The target is a thioesterase from Corynebacterium.

Target sequence: MARMVATVQERPLSAGEIAIFNAHNHGFGELLGLDFTFVSKDEVRAQLEVKPEHHQPWGAANGGLYCSIAESVGSIASFVAAAAPVVGINNNTDFIRSVSDGILEAVATPVQLGRRTHIWCIEMHQAGKLIARTNLRTMVNP

Starting nanobody, numbered sequentially along the chain: DVQLVESGGGLVQPGGSLRLSCAASESTIGFYAMAWYRQGPGEQRELVAVINSYGEIDYADSVKGRFTISRDNAKNMVYLLMSNLRPEDTAVYYCNRNGVRPWGQGTQVTVSS

Structure prediction before any mutation:
Amino acid sequence: MARMVATVQERPLSAGEIAIFNAHNHGFGELLGLDFTFVSKDEVRAQLEVKPEHHQPWGAANGGLYCSIAESVGSIASFVAAAAPVVGINNNTDFIRSVSDGILEAVATPVQLGRRTHIWCIEMHQAGKLIARTNLRTMVNP
Amino acid sequence: DVQLVESGGGLVQPGGSLRLSCAASESTIGFYAMAWYRQGPGEQRELVAVINSYGEIDYADSVKGRFTISRDNAKNMVYLLMSNLRPEDTAVYYCNRNGVRPWGQGTQVTVSS
């Protein structure tokens, strides 16, 4: 983690560095099946294959899945950009289209990077269509 | 769910060669970076090689020039050709989708004089 943070200040992570990052990304991201694909100080991308365990009882992905993807991706983006610990303090997610399978692609980009707080926008797409959009507010050095 | 089964390990003398194979149960691997990791006794799992969905390849410095990763998406296979093997290459080798669960059981490679 510390080496990854130092590297990302200079350049995006290489394919090998991303593979190492994913291998050590234990916890909720791992439980969800989140697969980081691009990591830089001002953009983070991940993908997730929607599976039955992500579904609400009627078969579409639970809206909480989008919140959860965005929280994880946005928190990593905030952590990388700050080079310091962060916590999420607000997650506002719009559910725009429903999905039930296939690959969701998430992209986090900065809205505002302050000393104490960040605001990140996380857009989630499937096959080029916008599925969900999140504004995530984080606190740096809580 | 994708299941990854590693094979091709064994006992080999220093300087020898082995070809590891990774078979996937489904045809989804083409969308993912695929990687080989290894774990020696009492050590943490370390990346050996990765090939992403765009064909970009990255190797650990310790294996550069000796190991070659490749993939055959039509057959859902990933390979690691290991040449000029050294005792320090002794480990359980795991094929994995970009470091993300699930992990397979791995295949043992032992390099011993």

All structures and outcomes here are computed predictions, not measurements.

## Design 1: positions 56 and 101

With glutamate 56 to isoleucine and arginine 101 to valine, the binder likely ranks far below the starting design, our baseline. Glu56 in CDR2 only grazes the target's Ala15, but Arg101 in CDR3 forms a salt bridge with the target's Glu30. Valine cannot supply that charge, which may be why no reliable pose emerges.

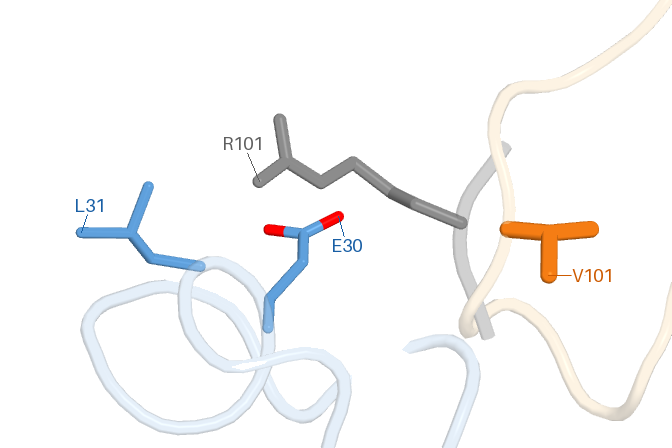
Arginine 101 to valine, overlaid on the baseline pose, with the old side chain gray, the new one orange and target Glu30 and Leu31 blue. Throughout, dashed lines are the polar contacts of just the one model drawn; the text goes by what most predictions agree on, which may be fewer bonds.

## Design 2: positions 50 and 100

The predicted effect of valine 50 to phenylalanine and valine 100 to isoleucine is strongly negative. Val50 in CDR2 rests on target Ala15, and Val100 in CDR3 on target Asn22 and Asp35. The variant has no dependable pose. A phenyl ring may crowd the target's helix, but the swaps are not separated.

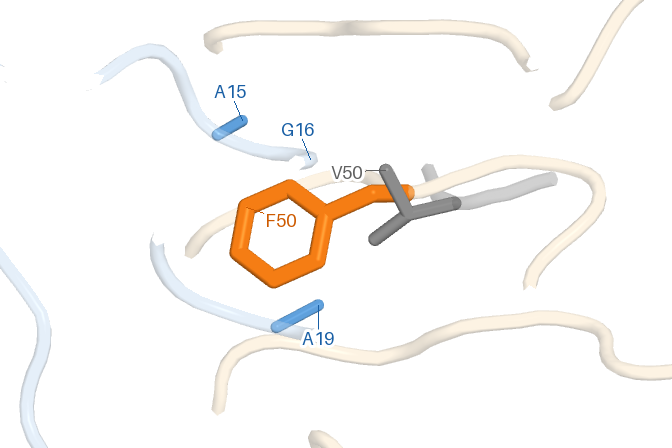
Valine 50 to phenylalanine, beside target Ala15, Gly16 and Ala19.

## Design 3: positions 98, 99 and 101

Swapping asparagine 98 to methionine, glycine 99 to asparagine and arginine 101 to leucine sharply lowers predicted affinity. In CDR3, Asn98 hydrogen-bonds to target Asp35 and the Phe36 backbone, and through its own backbone to Asn22, while Gly99 skims the target's helix. Removing both the Asn98 amide and the Arg101 charge plausibly explains why the placement becomes uncertain.

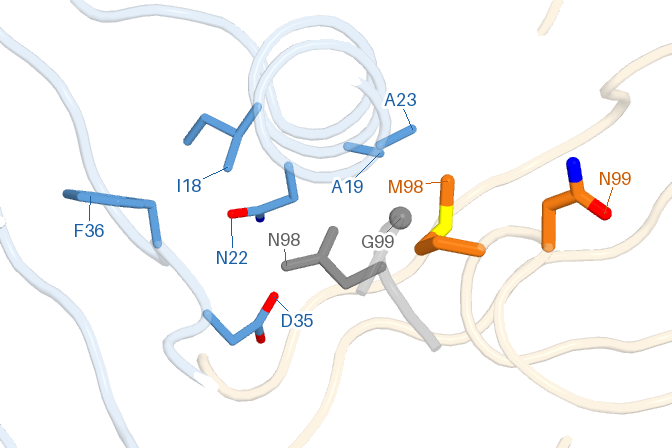
Asparagine 98 to methionine and glycine 99 to asparagine, near target Ala19, Asn22, Asp35 and Phe36.

## Design 4: positions 32 and 101

Consider tyrosine 32 to tryptophan with arginine 101 to asparagine, which tends to leave predicted binding about where it was. In CDR1, Tyr32's hydrogen bond to target Glu49 gives way to a larger ring lying across Asp35, Gln47, Glu49 and Ile103. Asn101 hardly reaches target Glu30. The binder also loses Tyr37's hydrogen bond to the target's Ala19 backbone, Asn98's to Asn22, and Leu47's packing against Ile20. Gains and losses seem to cancel, and the baseline stays.

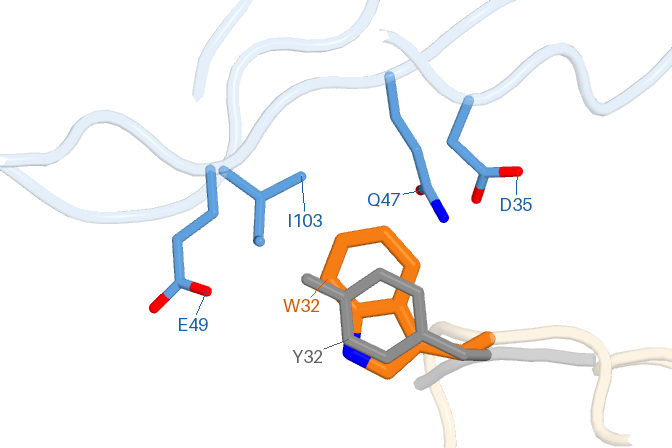
Tyrosine 32 to tryptophan, with target Asp35, Gln47, Glu49 and Ile103.

## Design 5: position 32

With tyrosine 32 to serine, the binder likely ranks below the baseline. Serine keeps a hydroxyl but is probably too short to reach target Glu49, and the pose is left unresolved. This lone swap suggests that the ring's reach and surface matter.

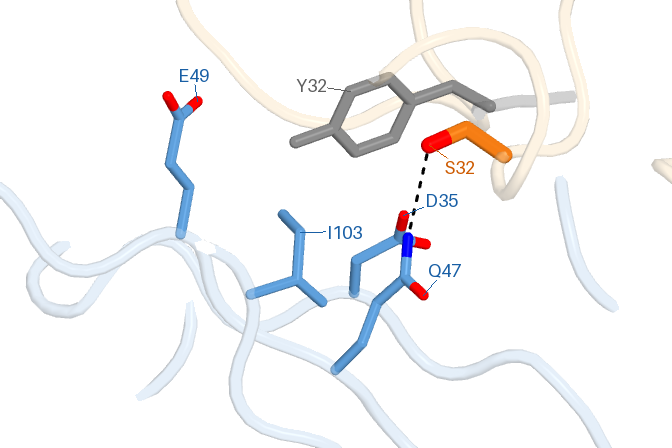
Tyrosine 32 to serine, facing target Asp35, Gln47, Glu49 and Ile103.

## Design 6: positions 97 and 101

The computed effect of arginine 97 to valine and arginine 101 to tyrosine is heavily negative. These CDR3 arginines face target carboxylates, Arg97 brushing Glu49 and Arg101 pairing with Glu30. No convincing complex forms, perhaps because the loop loses two positive charges opposite an acidic surface.

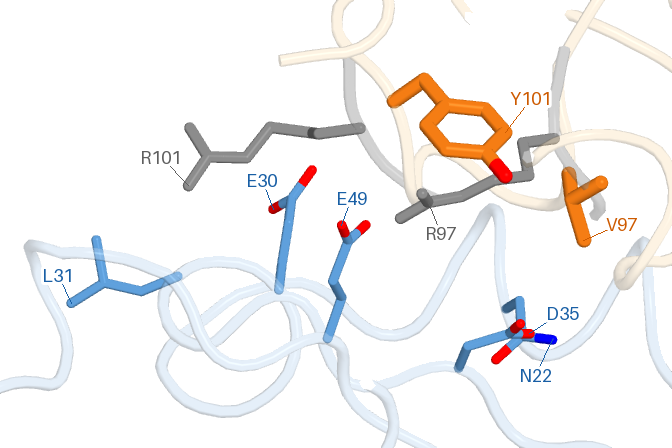
Arginine 97 to valine and arginine 101 to tyrosine, overlaid on the baseline pose near target Glu30, Asp35 and Glu49.

## Design 7: position 56

Swapping glutamate 56 to tryptophan greatly lowers expected affinity. Glu56 makes only glancing contact with target Ala15, yet its replacement leaves no trustworthy pose. The indole may be too bulky for the start of this helix, or the carboxylate may matter more than its contact suggests.

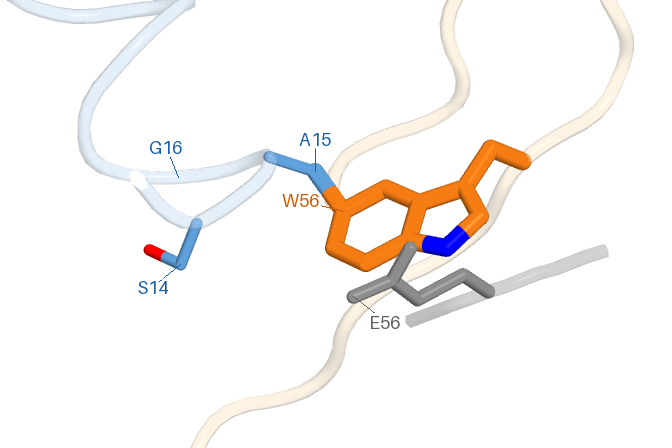
Glutamate 56 to tryptophan, next to target Ser14, Ala15 and Gly16.

## Design 8: position 28

Consider threonine 28 to isoleucine, which improves predicted binding greatly and gives us a new baseline. Neither side chain at this CDR1 position touches the target consistently, and the binder's Arg97 now comes near target Lys51, a like charge. The contacts do not explain the gain, though an indirect effect on the loop's shape is possible.

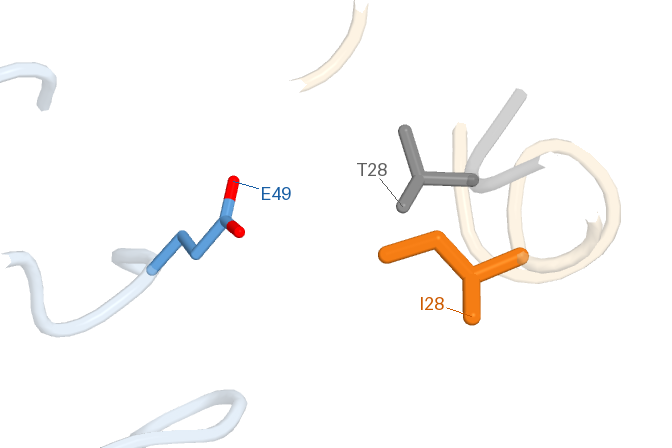
Threonine 28 to isoleucine, with target Glu49.

## Design 9: positions 31, 97 and 99

With phenylalanine 31 to lysine, arginine 97 to phenylalanine and glycine 99 to arginine, the binder likely ranks far below the Ile28 baseline. There, the backbone of Phe31 in CDR1 hydrogen-bonds to target Gln47, and Arg97 forms a salt bridge with Glu49. The variant cannot be placed reliably. Losing that bridge could be responsible, as could a long side chain where Gly99 approaches target Ala19, Asn22 and Ala23.

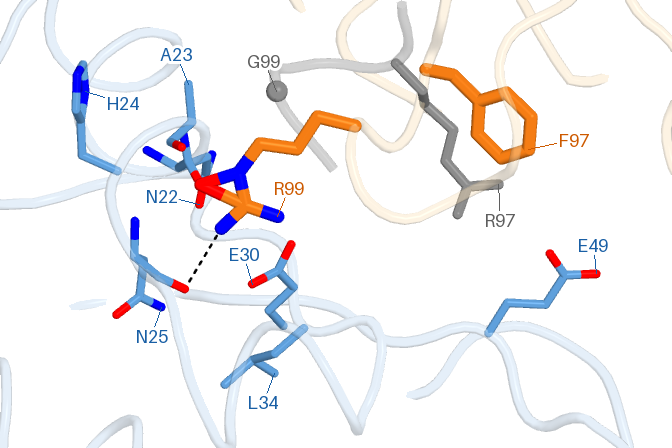
Glycine 99 to arginine and arginine 97 to phenylalanine, near target Asn22, Ala23, Glu30 and Glu49.

## Design 10: positions 58 and 99

The modelled effect of aspartate 58 to serine and glycine 99 to leucine is strongly negative. Asp58 in CDR2 hydrogen-bonds to target Ser14 and the Gly16 backbone, at the start of a helix, where exposed amides welcome a carboxylate. Serine gives up that charge and leucine may crowd the helix farther along, so either could account for the uncertain pose.

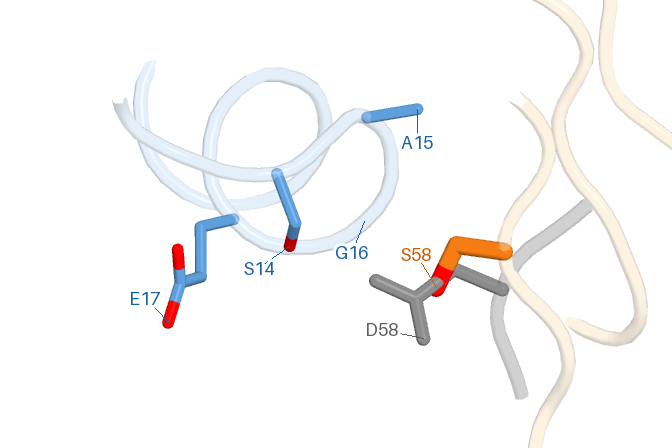
Aspartate 58 to serine, by target Ser14, Ala15, Gly16 and Glu17.

## Design 11: positions 52, 58 and 97

Swapping asparagine 52 to valine, aspartate 58 to glutamate and arginine 97 to tryptophan steeply lowers predicted affinity. Asn52 in CDR2 leans on target Ala15, glutamate may overshoot Asp58's hydrogen-bond partners, and tryptophan cannot form the salt bridge to target Glu49. With no settled pose, the blame cannot be divided.

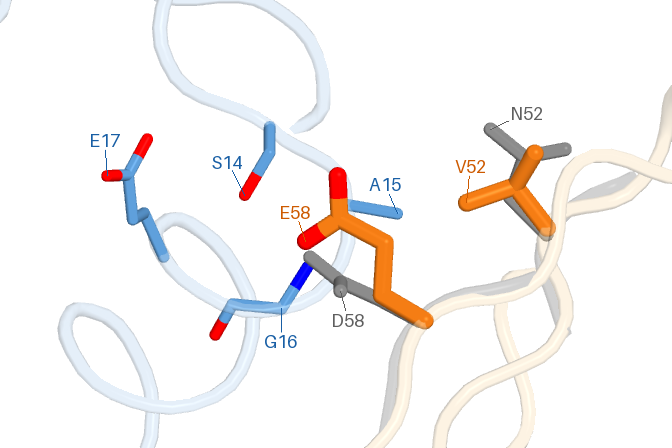
Aspartate 58 to glutamate and asparagine 52 to valine, overlaid on the baseline pose beside target Ser14, Ala15 and Gly16.

## Design 12: positions 28, 50 and 99

Consider isoleucine 28 to valine, valine 50 to histidine and glycine 99 to lysine, which together make predicted binding much worse. Ile28 has no lasting target contact, but Val50 fits against target Ala15 and Ala19, and Gly99 lies by the same helix. No clear pose results, possibly because larger, polar side chains suit this alanine-rich face poorly.

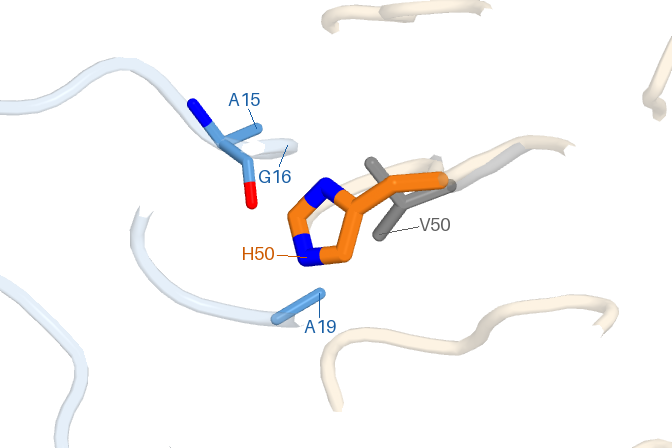
Valine 50 to histidine, overlaid on the baseline pose against target Ala15, Gly16 and Ala19.

## Design 13: positions 31 and 100

With phenylalanine 31 to lysine and valine 100 to isoleucine, the binder likely ranks above the baseline, and both swaps carry forward. Lys31 only brushes target Gln47, without Phe31's backbone hydrogen bond. Ile100 keeps valine's packing on target Asn22 and Asp35 but not Gly33. These contacts offer no clear reason for the gain. Each swap appeared earlier in a poorly ranked combination, which shows how little a group says about one member.

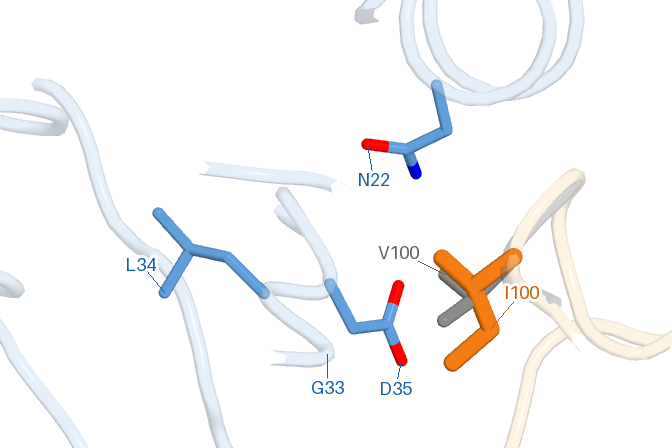
Valine 100 to isoleucine, among target Asn22, Gly33, Leu34 and Asp35.

## Design 14: positions 33, 54 and 101

The predicted effect of alanine 33 to serine, tyrosine 54 to glutamate and arginine 101 to lysine is positive, and this becomes the baseline. Positions 33 in CDR1 and 54 in CDR2 make no stable target contact before or after. Lys101 preserves the packing and salt bridge with target Glu30, so either basic residue appears to serve. The source of the gain is unclear.

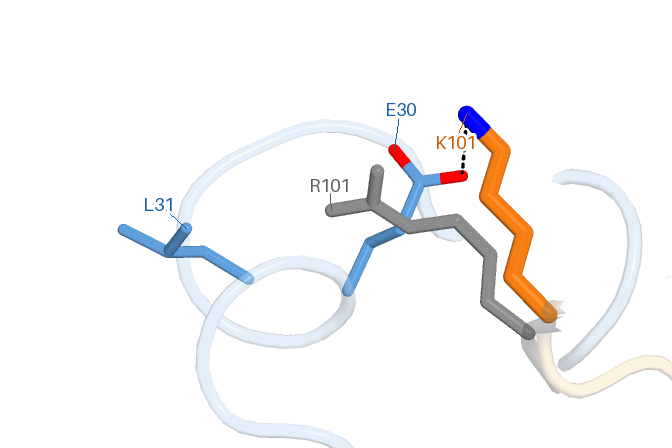
Arginine 101 to lysine, opposite target Glu30 and Leu31.

## Design 15: positions 32 and 52

Swapping tyrosine 32 to arginine and asparagine 52 to glutamine lowers computed affinity by a wide margin. Gln52 still rests on target Ala15. Arg32 gains a salt bridge to target Asp35 but gives up the packing that Tyr32 now makes on Gln47 and Ile103. An exposed ion pair may be a poor trade for a ring, although Gln52 could contribute too.

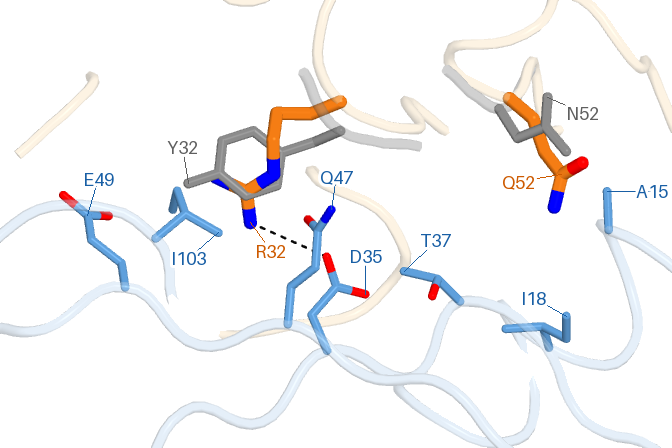
Tyrosine 32 to arginine and asparagine 52 to glutamine, with target Ala15, Asp35, Gln47 and Ile103.

## Design 16: positions 52 and 58

Consider asparagine 52 to valine with aspartate 58 to glutamate, which worsens predicted binding greatly. Both original residues pack against target Ala15, and Asp58 holds Ser14 and the Gly16 backbone. This pair leaves the pose in doubt even with Arg97 intact, suggesting that CDR2 needs a precise fit at the helix tip.

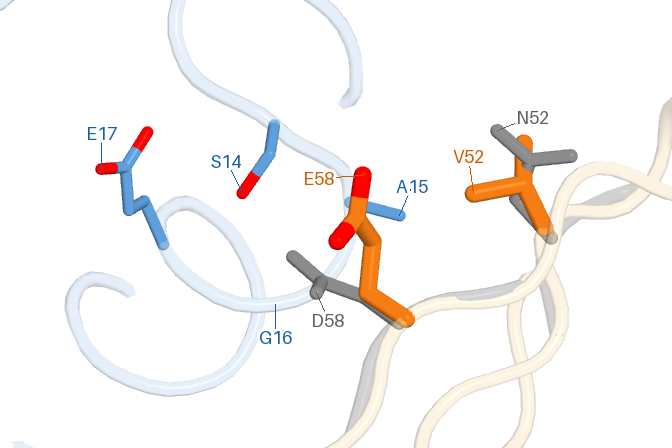
Aspartate 58 to glutamate and asparagine 52 to valine, overlaid on the baseline pose near target Ser14 through Glu17.

## Design 17: positions 56 and 101

With glutamate 56 to glycine and lysine 101 to glutamine, the binder likely ranks far below the baseline. By now Glu56 packs on target Ala15 and hydrogen-bonds to its backbone, and glycine does neither. Gln101 reduces the salt bridge with target Glu30 to a hydrogen bond. The binder's Asn98 gains packing on target Ala19, but Val50 loses it, and Tyr37 lets go of Ala19 and Ala23. The grip on the helix appears to loosen.

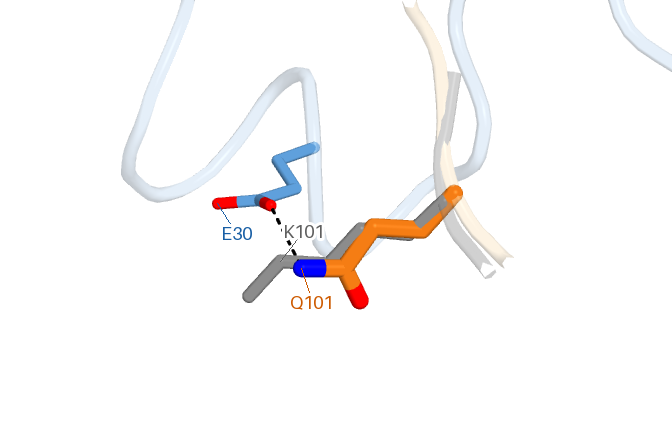
Lysine 101 to glutamine, facing target Glu30.

## What the predictions favor

The best binder is design 14, predicted to bind far better than the start, with a confidently modelled interface. It carries the swaps to Ile28, Lys31, Ser33, Glu54, Ile100 and Lys101.

Final sequence: DVQLVESGGGLVQPGGSLRLSCAASESIIGKYSMAWYRQGPGEQRELVAVINSEGEIDYADSVKGRFTISRDNAKNMVYLLMSNLRPEDTAVYYCNRNGIKPWGQGTQVTVSS

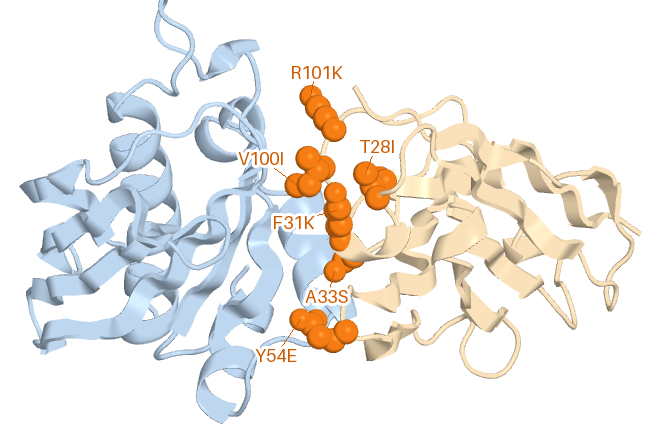
The final complex, with the target pale blue, the binder pale orange and the changed side chains as orange spheres.

On the target's helix, the predictions favor a close fit. The binder's Glu56 and Asp58 hydrogen-bond at its tip, compact Val50 and Asn52 sit against Ala15, and framework Tyr37 and Leu47, never varied, cover the stretch from Gly16 to Ala23.

On the neighboring surface, they favor an aromatic ring at binder position 32 over target Gln47 and Ile103, the Asn98 amide at Asp35 and Phe36, and a branched aliphatic residue at 100 against Asn22 and Asp35. Positive charges at 97 and 101 pair with target Glu49 and Glu30, though asparagine at 101 is tolerated alongside Trp32. Isoleucine at 28 is favored despite making no steady contact.

They disfavor serine at 32 and tryptophan at 56. On the weaker evidence of combined swaps, they also argue against rings at 50, any side chain at 99, replacing Asn52 or Asp58, and hydrophobic residues at 97, 98 or 101.